A minibinder against an OB domain-containing protein

The starting design was an 82-residue minibinder that sat with its second helix across the strands of an OB domain-containing protein from Methanomassiliicoccales. Every structure and every effect on binding described here came from computation, and none was measured.

Target sequence: MNFTIKEAPGIGVEMANVKKIVDLKDREEVTMEVEVVKIFAPREFIRKDGRPGKVRNIMVKDDTGDCRLALWDDDTDLIERLGITVGSRLRCQDCYVKQTDYGTDVGKGKKGSIALI

Starting design: MTEEELRRALKRLFPHISERWFSEAEEYGIAQTYENFSGYFSGELEEHLEWKGLTAPRIKRLARRIFQKMFEEFMEEFRRSQ

The two are predicted to dock like this:
Amino acid sequence: MNFTIKEAPGIGVEMANVKKIVDLKDREEVTMEVEVVKIFAPREFIRKDGRPGKVRNIMVKDDTGDCRLALWDDDTDLIERLGITVGSRLRCQDCYVKQTDYGTDVGKGKKGSIALI
Amino acid sequence: MTEEELRRALKRLFPHISERWFSEAEEYGIAQTYENFSGYFSGELEEHLEWKGLTAPRIKRLARRIFQKMFEEFMEEFRRSQ
């Protein structure tokens, strides 16, 4: 076990936890750096409890693969708020991974963040 | 891609979908379940077809038909259970 690197308090080392899409594991929270390939329109739906919901998916890639990134509710506006377009590069922090038979789905939760890089 | 191959792919995409539709219909009624089928789940179908490059018009039409039939089978089963 190698513990030779210890970061100073108060200085974030966010890049140390960046993962490639090929390395994402089911049920893991990750940070990834990706390029936007496709932006789907937002879609509205009815939750199981009858309350309205909203989702917007985008397809993203890195040099190892692709995945789908889901934005929920108020986060569907992030595309316009940050000026995200096809070709934009994003850092997606603290996003939840779901591996499926059809591919990798990644979701931004409440504590996650999306930033242009 | 054959119809049977596509049918298997859709079942992998939507595992347990009949159970979800059943639970929703029992709690909130079939009208809400149909709304989510026609909106949310149909949208998921289209996006996944795009994701996997299954964009030929014949494939899209077949996928929609299969998905509609899955929902119709659910509706028939639900009505029998009432």

On helix 2, the binder's Glu44 and Glu47 formed salt bridges with target Arg43 and Arg68, and its Trp51 lay against a patch around target Met59. Binder Asn36 and Tyr40 met the strand carrying target Phe45 and Ile46, while the binder's Leu13, His48 and Lys52 gathered around Tyr102 in a target loop. This design was the initial running best.

The first design, Q32K/E47D/E50D, scored far below the start and could not be placed on the target with confidence. Binder Gln32 had touched target Ile46, Glu47 had paired with both target arginines, and Glu50 with target Lys38. Aspartate keeps the charge of glutamate but is one carbon shorter, so the salt bridges may have fallen out of reach, although no mutation was tested separately.

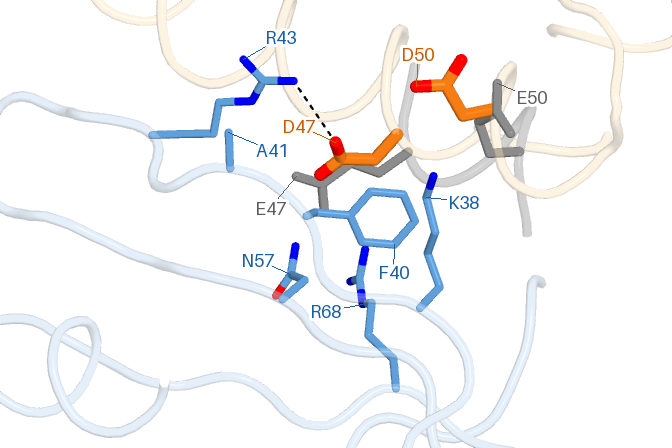
E47D and E50D near target Lys38, Phe40, Arg43 and Arg68, with old side chains in gray, new ones in orange and target residues in blue. In every panel, a dashed line is a polar contact in that particular model; the text counts only contacts that most of the models share.

Y40W/E47R/H48N was predicted to weaken binding greatly and gave no reliable model of the complex. It put a positive charge where binder Glu47 had faced target Arg43 and Arg68, making repulsion a plausible cause. Enlarging binder Tyr40 and taking the His48 ring away from target Tyr102 may also have contributed.

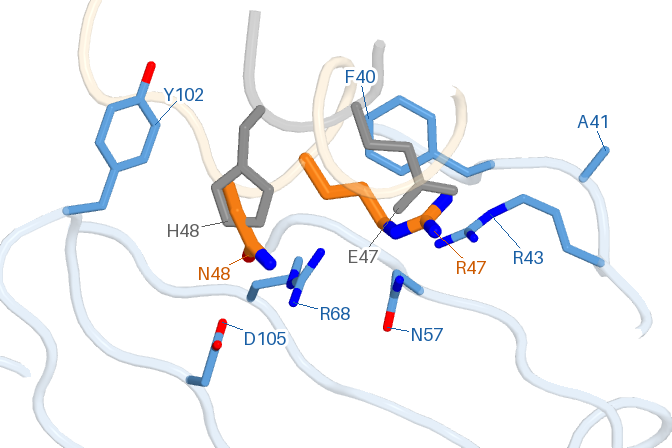
E47R and H48N, overlaid on the earlier pose, with target Arg43, Arg68 and Tyr102.

With Y40A alone, predicted binding was sharply reduced, and the binder's position became uncertain. Its Tyr40 had rested on target Phe45 and Val55 and made a backbone hydrogen bond to target Arg43. Alanine retains that backbone, so the loss pointed to the ring, which probably supplied hydrophobic contact or steadied the binder's fold.

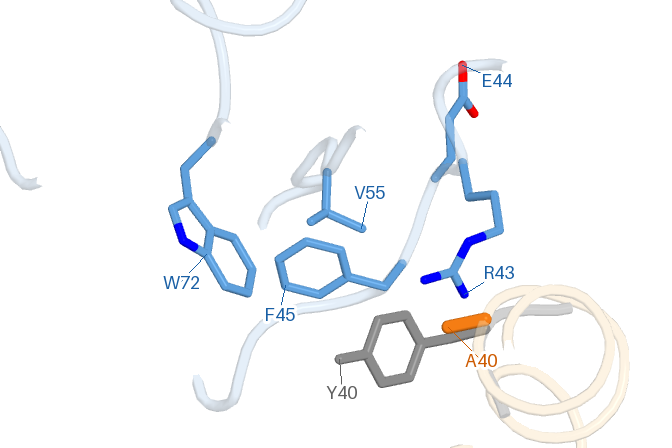
Y40A beside target Arg43, Phe45 and Val55.

Y40E/E47D/H48A was predicted to bind far worse, with no dependable pose. It replaced the ring facing target Phe45 with a charge, shortened an acid facing the target arginines and removed the histidine beside target Tyr102. A carboxylate is a poor partner for a hydrophobic surface, but any of the three mutations could have been responsible.

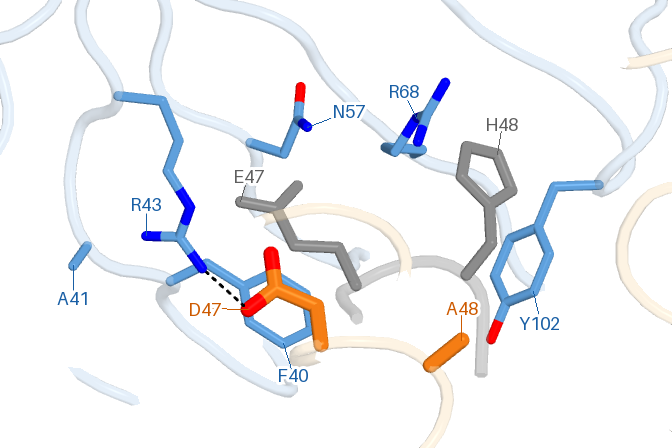
E47D and H48A with target Arg43, Asn57, Arg68 and Tyr102.

The single mutation E24D, in helix 1, scored far below the running best. Neither side chain had a steady contact with the target. Elsewhere, binder Tyr28 lost its hold on target Asp49, and binder Glu44 its hydrogen bond to target Asn57. The effect appeared indirect, and local contacts did not explain it.

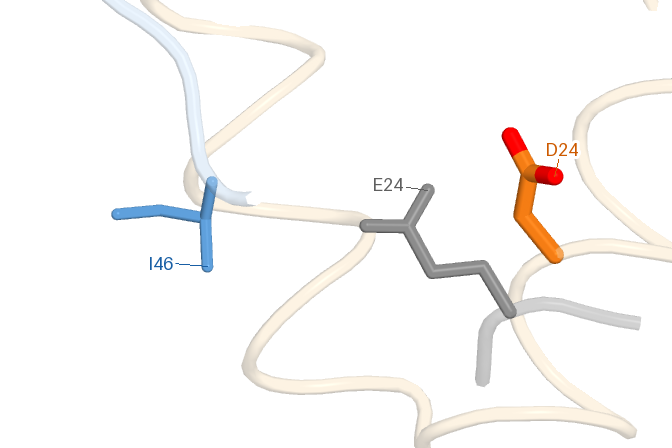
E24D with target Ile46.

Y28W/Y40F/E44D was predicted to impair binding severely, leaving no trustworthy arrangement of the two proteins. Binder Tyr28 had hydrogen-bonded to the backbone of target Lys48 and Asp49. Each mutation stayed within its chemical class, yet together they removed two hydroxyl groups and shortened the reach of binder Glu44 toward the target arginines. Their separate costs were unresolved.

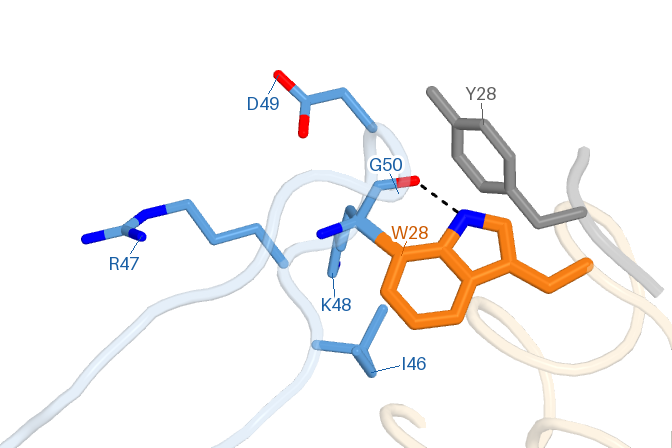
Y28W beside target Arg47, Lys48 and Asp49.

Predicted binding was also greatly reduced for N36Y/G43Y/W51N, which had no well-defined pose. Binder Asn36 had bonded to the backbone of target Ile46, and binder Gly43 had just grazed target Arg43, so tyrosines may have crowded both sites. Asparagine was also unlikely to cover the broad patch beneath binder Trp51, which included target Met59, Cys67 and Arg68.

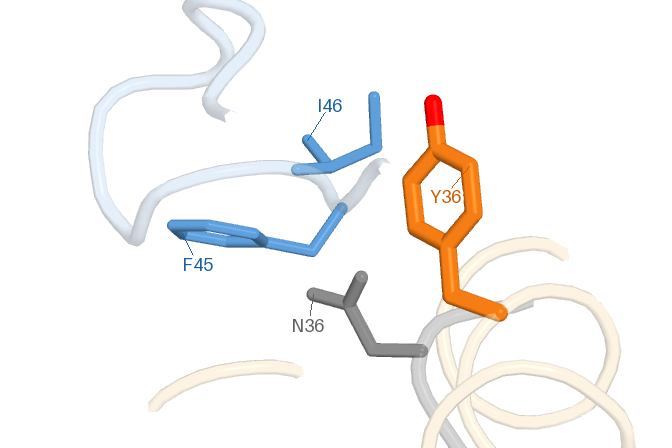
N36Y, overlaid on the earlier pose, with target Phe45 and Ile46.

A9E/Y40E/E47Q scored far below the start, which remained the running best, and its placement was unreliable. Binder Ala9 had made no lasting target contact. Suspicion therefore fell more on losing the ring next to target Phe45 and neutralizing an acid next to target Arg43 and Arg68.

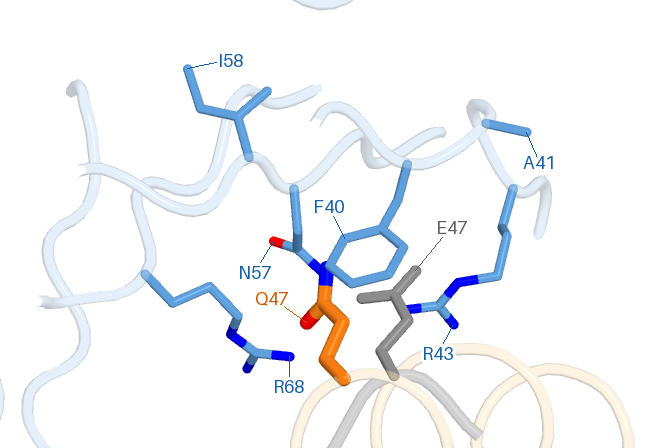
E47Q, overlaid on the earlier pose, with target Phe40, Arg43, Asn57 and Arg68.

Y28L/E50F/K52Q was predicted to bind better and became the running best. At the end of helix 1, Leu28 lay against target Trp72, whereas the tyrosine had engaged target Lys48 and Asp49. Binder Phe50 gave up the salt bridge to target Lys38 and packed against that residue and target Phe40, a setting that suits a ring because much of a lysine side chain is hydrocarbon. Binder Gln52 did not keep the lysine's contacts with target Tyr102.

The binder also shifted. Its His16 came against target Asp101 and Tyr102, and its Arg20 approached the like charge of target Arg68. Binder Gln32 and Asn36 stopped packing against target Ile46, as did binder Tyr40 against target Phe45. The gain could not be assigned to one mutation, and all three were carried forward.

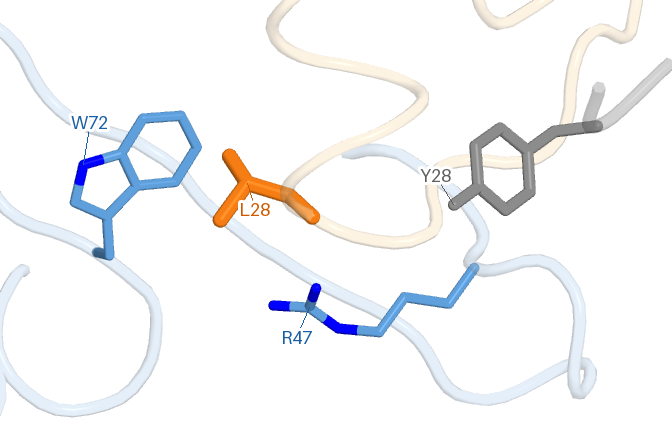
Y28L with target Arg47 and Trp72, the old binder overlaid on the new pose.

On this background, R12W/G29I/G43W was predicted to weaken binding greatly, and no credible pose emerged. Binder Arg12 had made a backbone hydrogen bond to target Tyr102, and Gly29, in the binder's loop, had paired backbone to backbone with target Lys48. Glycine permits tight turns and close approach, so bulk at binder position 29, or at 43 beside target Arg43, may have been hard to accommodate.

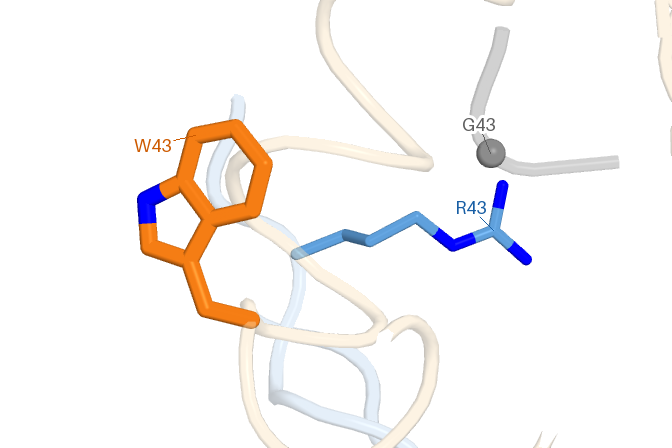
G43W, overlaid on the earlier pose, with target Arg43.

L13Y left predicted binding essentially unchanged and was not kept. Like the leucine, the tyrosine leaned on target Tyr102, although the backbone hydrogen bond to that residue disappeared, as did the packing of binder Trp51 against target Asp66. This helix 1 site seemed to tolerate a ring without profiting from it.

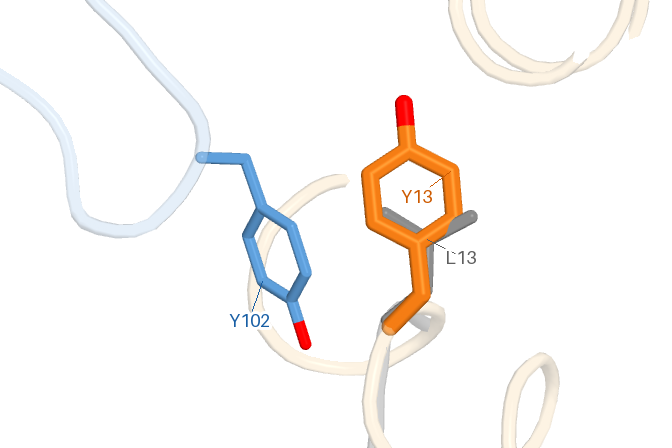
L13Y beside target Tyr102.

The loop mutation I30M scored below the running best. Isoleucine had touched target Phe45, and methionine kept that contact while also reaching target Trp72. The contacts alone did not explain the decline, though a stiff, branched side chain may have held the binder's loop better than a flexible one.

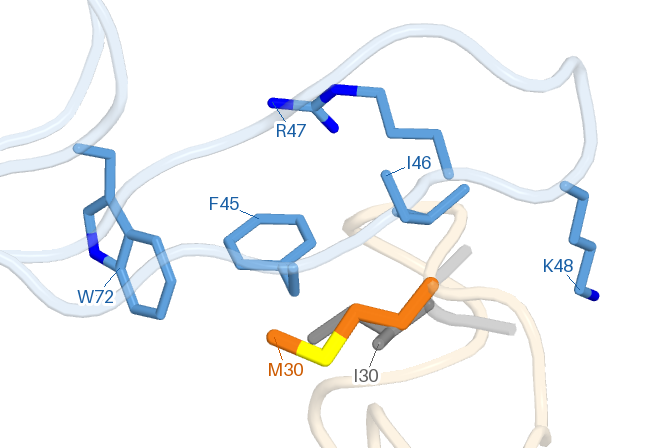
I30M with target Phe45, Ile46 and Trp72.

L13F/E44Q/E47Q was predicted to bind much worse. Binder Phe13 still met target Tyr102, but the salt bridges from both glutamates to target Arg43 and Arg68 were gone. Binder Gln47 kept its packing and hydrogen-bonded to Arg68, while Gln44 only brushed that arginine. Because glutamine is nearly the size of glutamate, lost charge was the likeliest explanation.

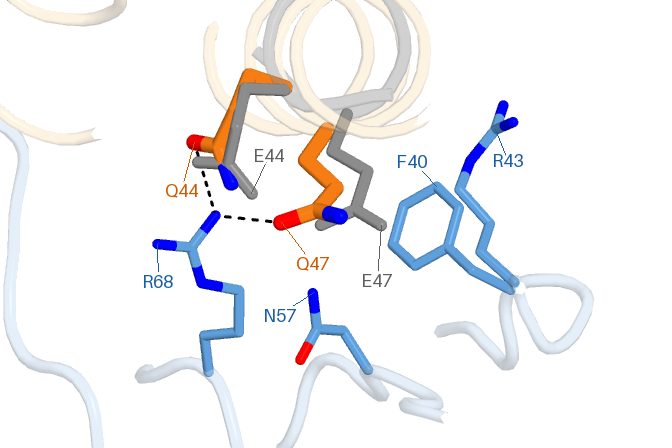
E47Q and E44Q with target Phe40, Arg43, Asn57 and Arg68.

E44Q by itself also scored far below the running best. The amide made only glancing contact with target Asn57 and Arg68, in place of the acid's salt bridges. Target Arg43 further lost its salt bridge to binder Glu47 and its hydrogen bond to the backbone of binder Tyr40. This isolated mutation suggested that the charge at position 44 organized a wider polar network.

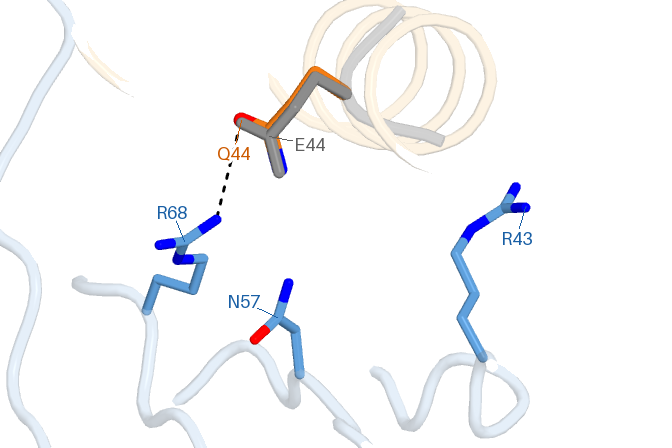
E44Q with target Arg43, Asn57 and Arg68.

N36W was predicted to impair binding severely, and the complex could no longer be modelled reliably. Binder Asn36 had lain against target Phe45 while bonding to the backbone of target Ile46. A bulky indole probably could neither fit so close to the strand nor reproduce the small amide's hydrogen bond.

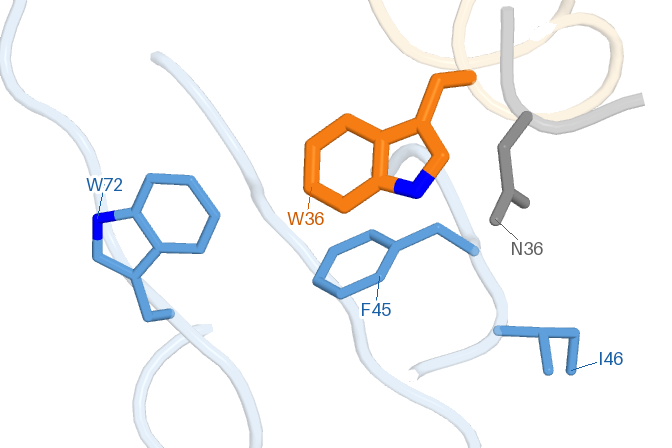
N36W, overlaid on the earlier pose, with target Phe45, Ile46 and Trp72.

For E27L/E44W/E47I, predicted binding was greatly reduced and the pose was unresolved. Binder Glu27 had formed a salt bridge with target Lys98, and the other two acids with target Arg43 and Arg68. Hydrophobic replacements would have left these positive groups without their partners, a likely penalty at an interface.

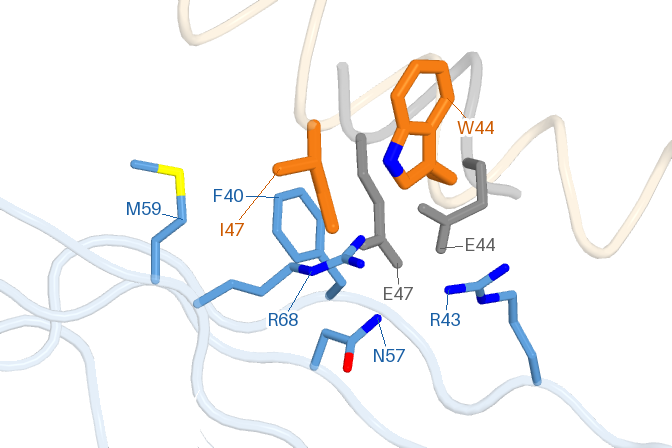
E47I and E44W, overlaid on the earlier pose, with target Arg43, Asn57 and Arg68.

R12V/L13V/N36M was predicted to bind worse. Neither valine kept steady contact with the target, whereas binder Arg12 and Leu13 had both engaged target Tyr102. Binder Met36 nestled against target Phe45 and Ile46 but lacked the hydrogen bond to the latter's backbone. Either loss could have mattered, as could valine's weak preference for helices.

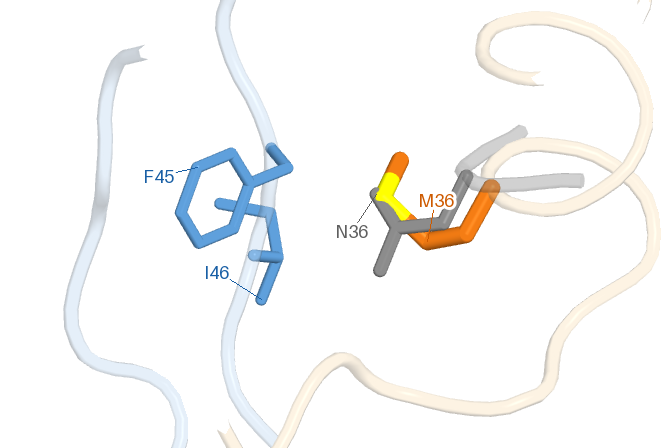
N36M beside target Phe45 and Ile46.

R20M/N36L/E44Q scored far below the running best and yielded no convincing placement. Replacing binder Arg20 removed a like charge near target Arg68, but also a salt bridge to target Asp105, and leucine could not make the side-chain hydrogen bond of binder Asn36. Since E44Q had been very costly alone, little could be inferred about the other two mutations.

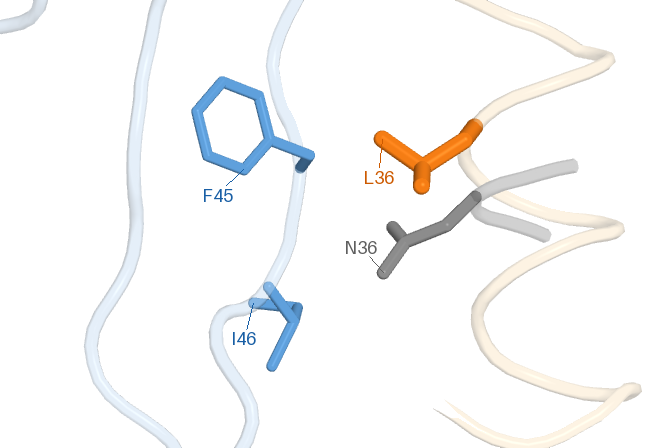
N36L, overlaid on the earlier pose, with target Phe45 and Ile46.

L28E was predicted to strengthen binding and was carried forward. Glutamate preserved the leucine's contact with target Trp72 and added a salt bridge and a backbone hydrogen bond with target Arg47. Binder Glu44 also gained packing against target Arg43. The site probably suited glutamate because its methylene groups could rest on the ring while its carboxylate met the arginine.

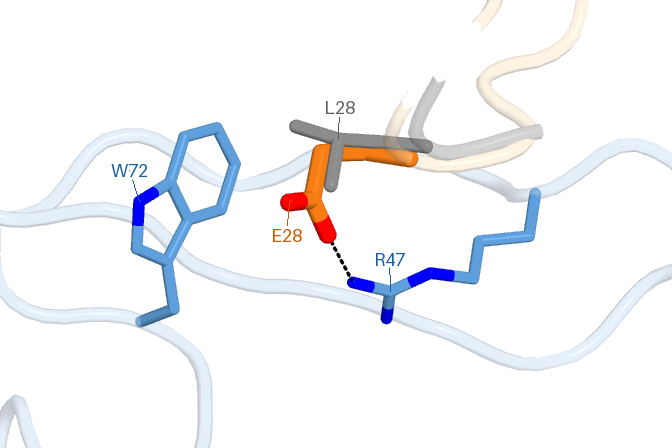
L28E with target Arg47 and Trp72.

That design was the best overall. It differed from the start by Y28E/E50F/K52Q, scored far above it and had a confidently predicted interface.

Final design: MTEEELRRALKRLFPHISERWFSEAEEEGIAQTYENFSGYFSGELEEHLFWQGLTAPRIKRLARRIFQKMFEEFMEEFRRSQ

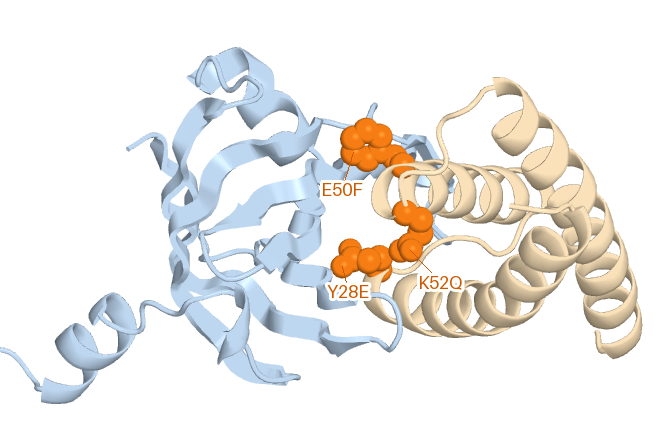
The whole final complex, with the target in pale blue, the binder in pale orange and side chains that differ from the start as orange spheres.

The predictions favored a binder that met this target's positive charges with glutamates: at binder positions 44 and 47 against target Arg43 and Arg68, at 28 against Arg47 and at 27 against Lys98. Single mutations supported this for positions 44 and 28, while 47 and 27 were changed only in combination. Nonpolar contacts flanked these pairs, with binder Phe50 on target Lys38 and Phe40, binder Trp51 on the target's Met59 patch, binder Ile30 on target Phe45, and leucine or tyrosine at binder position 13 on target Tyr102. The binder's Gly29, Ala31 and Asn36 hydrogen-bonded to the target backbone.

The predictions disfavored neutralizing binder Glu44, putting tryptophan at 36 or methionine at 30 and, in the starting design, trimming Tyr40 to alanine or Glu24 to aspartate. On the weaker evidence of combined mutations, they also argued against shortening the central glutamates or putting bulky side chains in place of binder Gly29 and Gly43.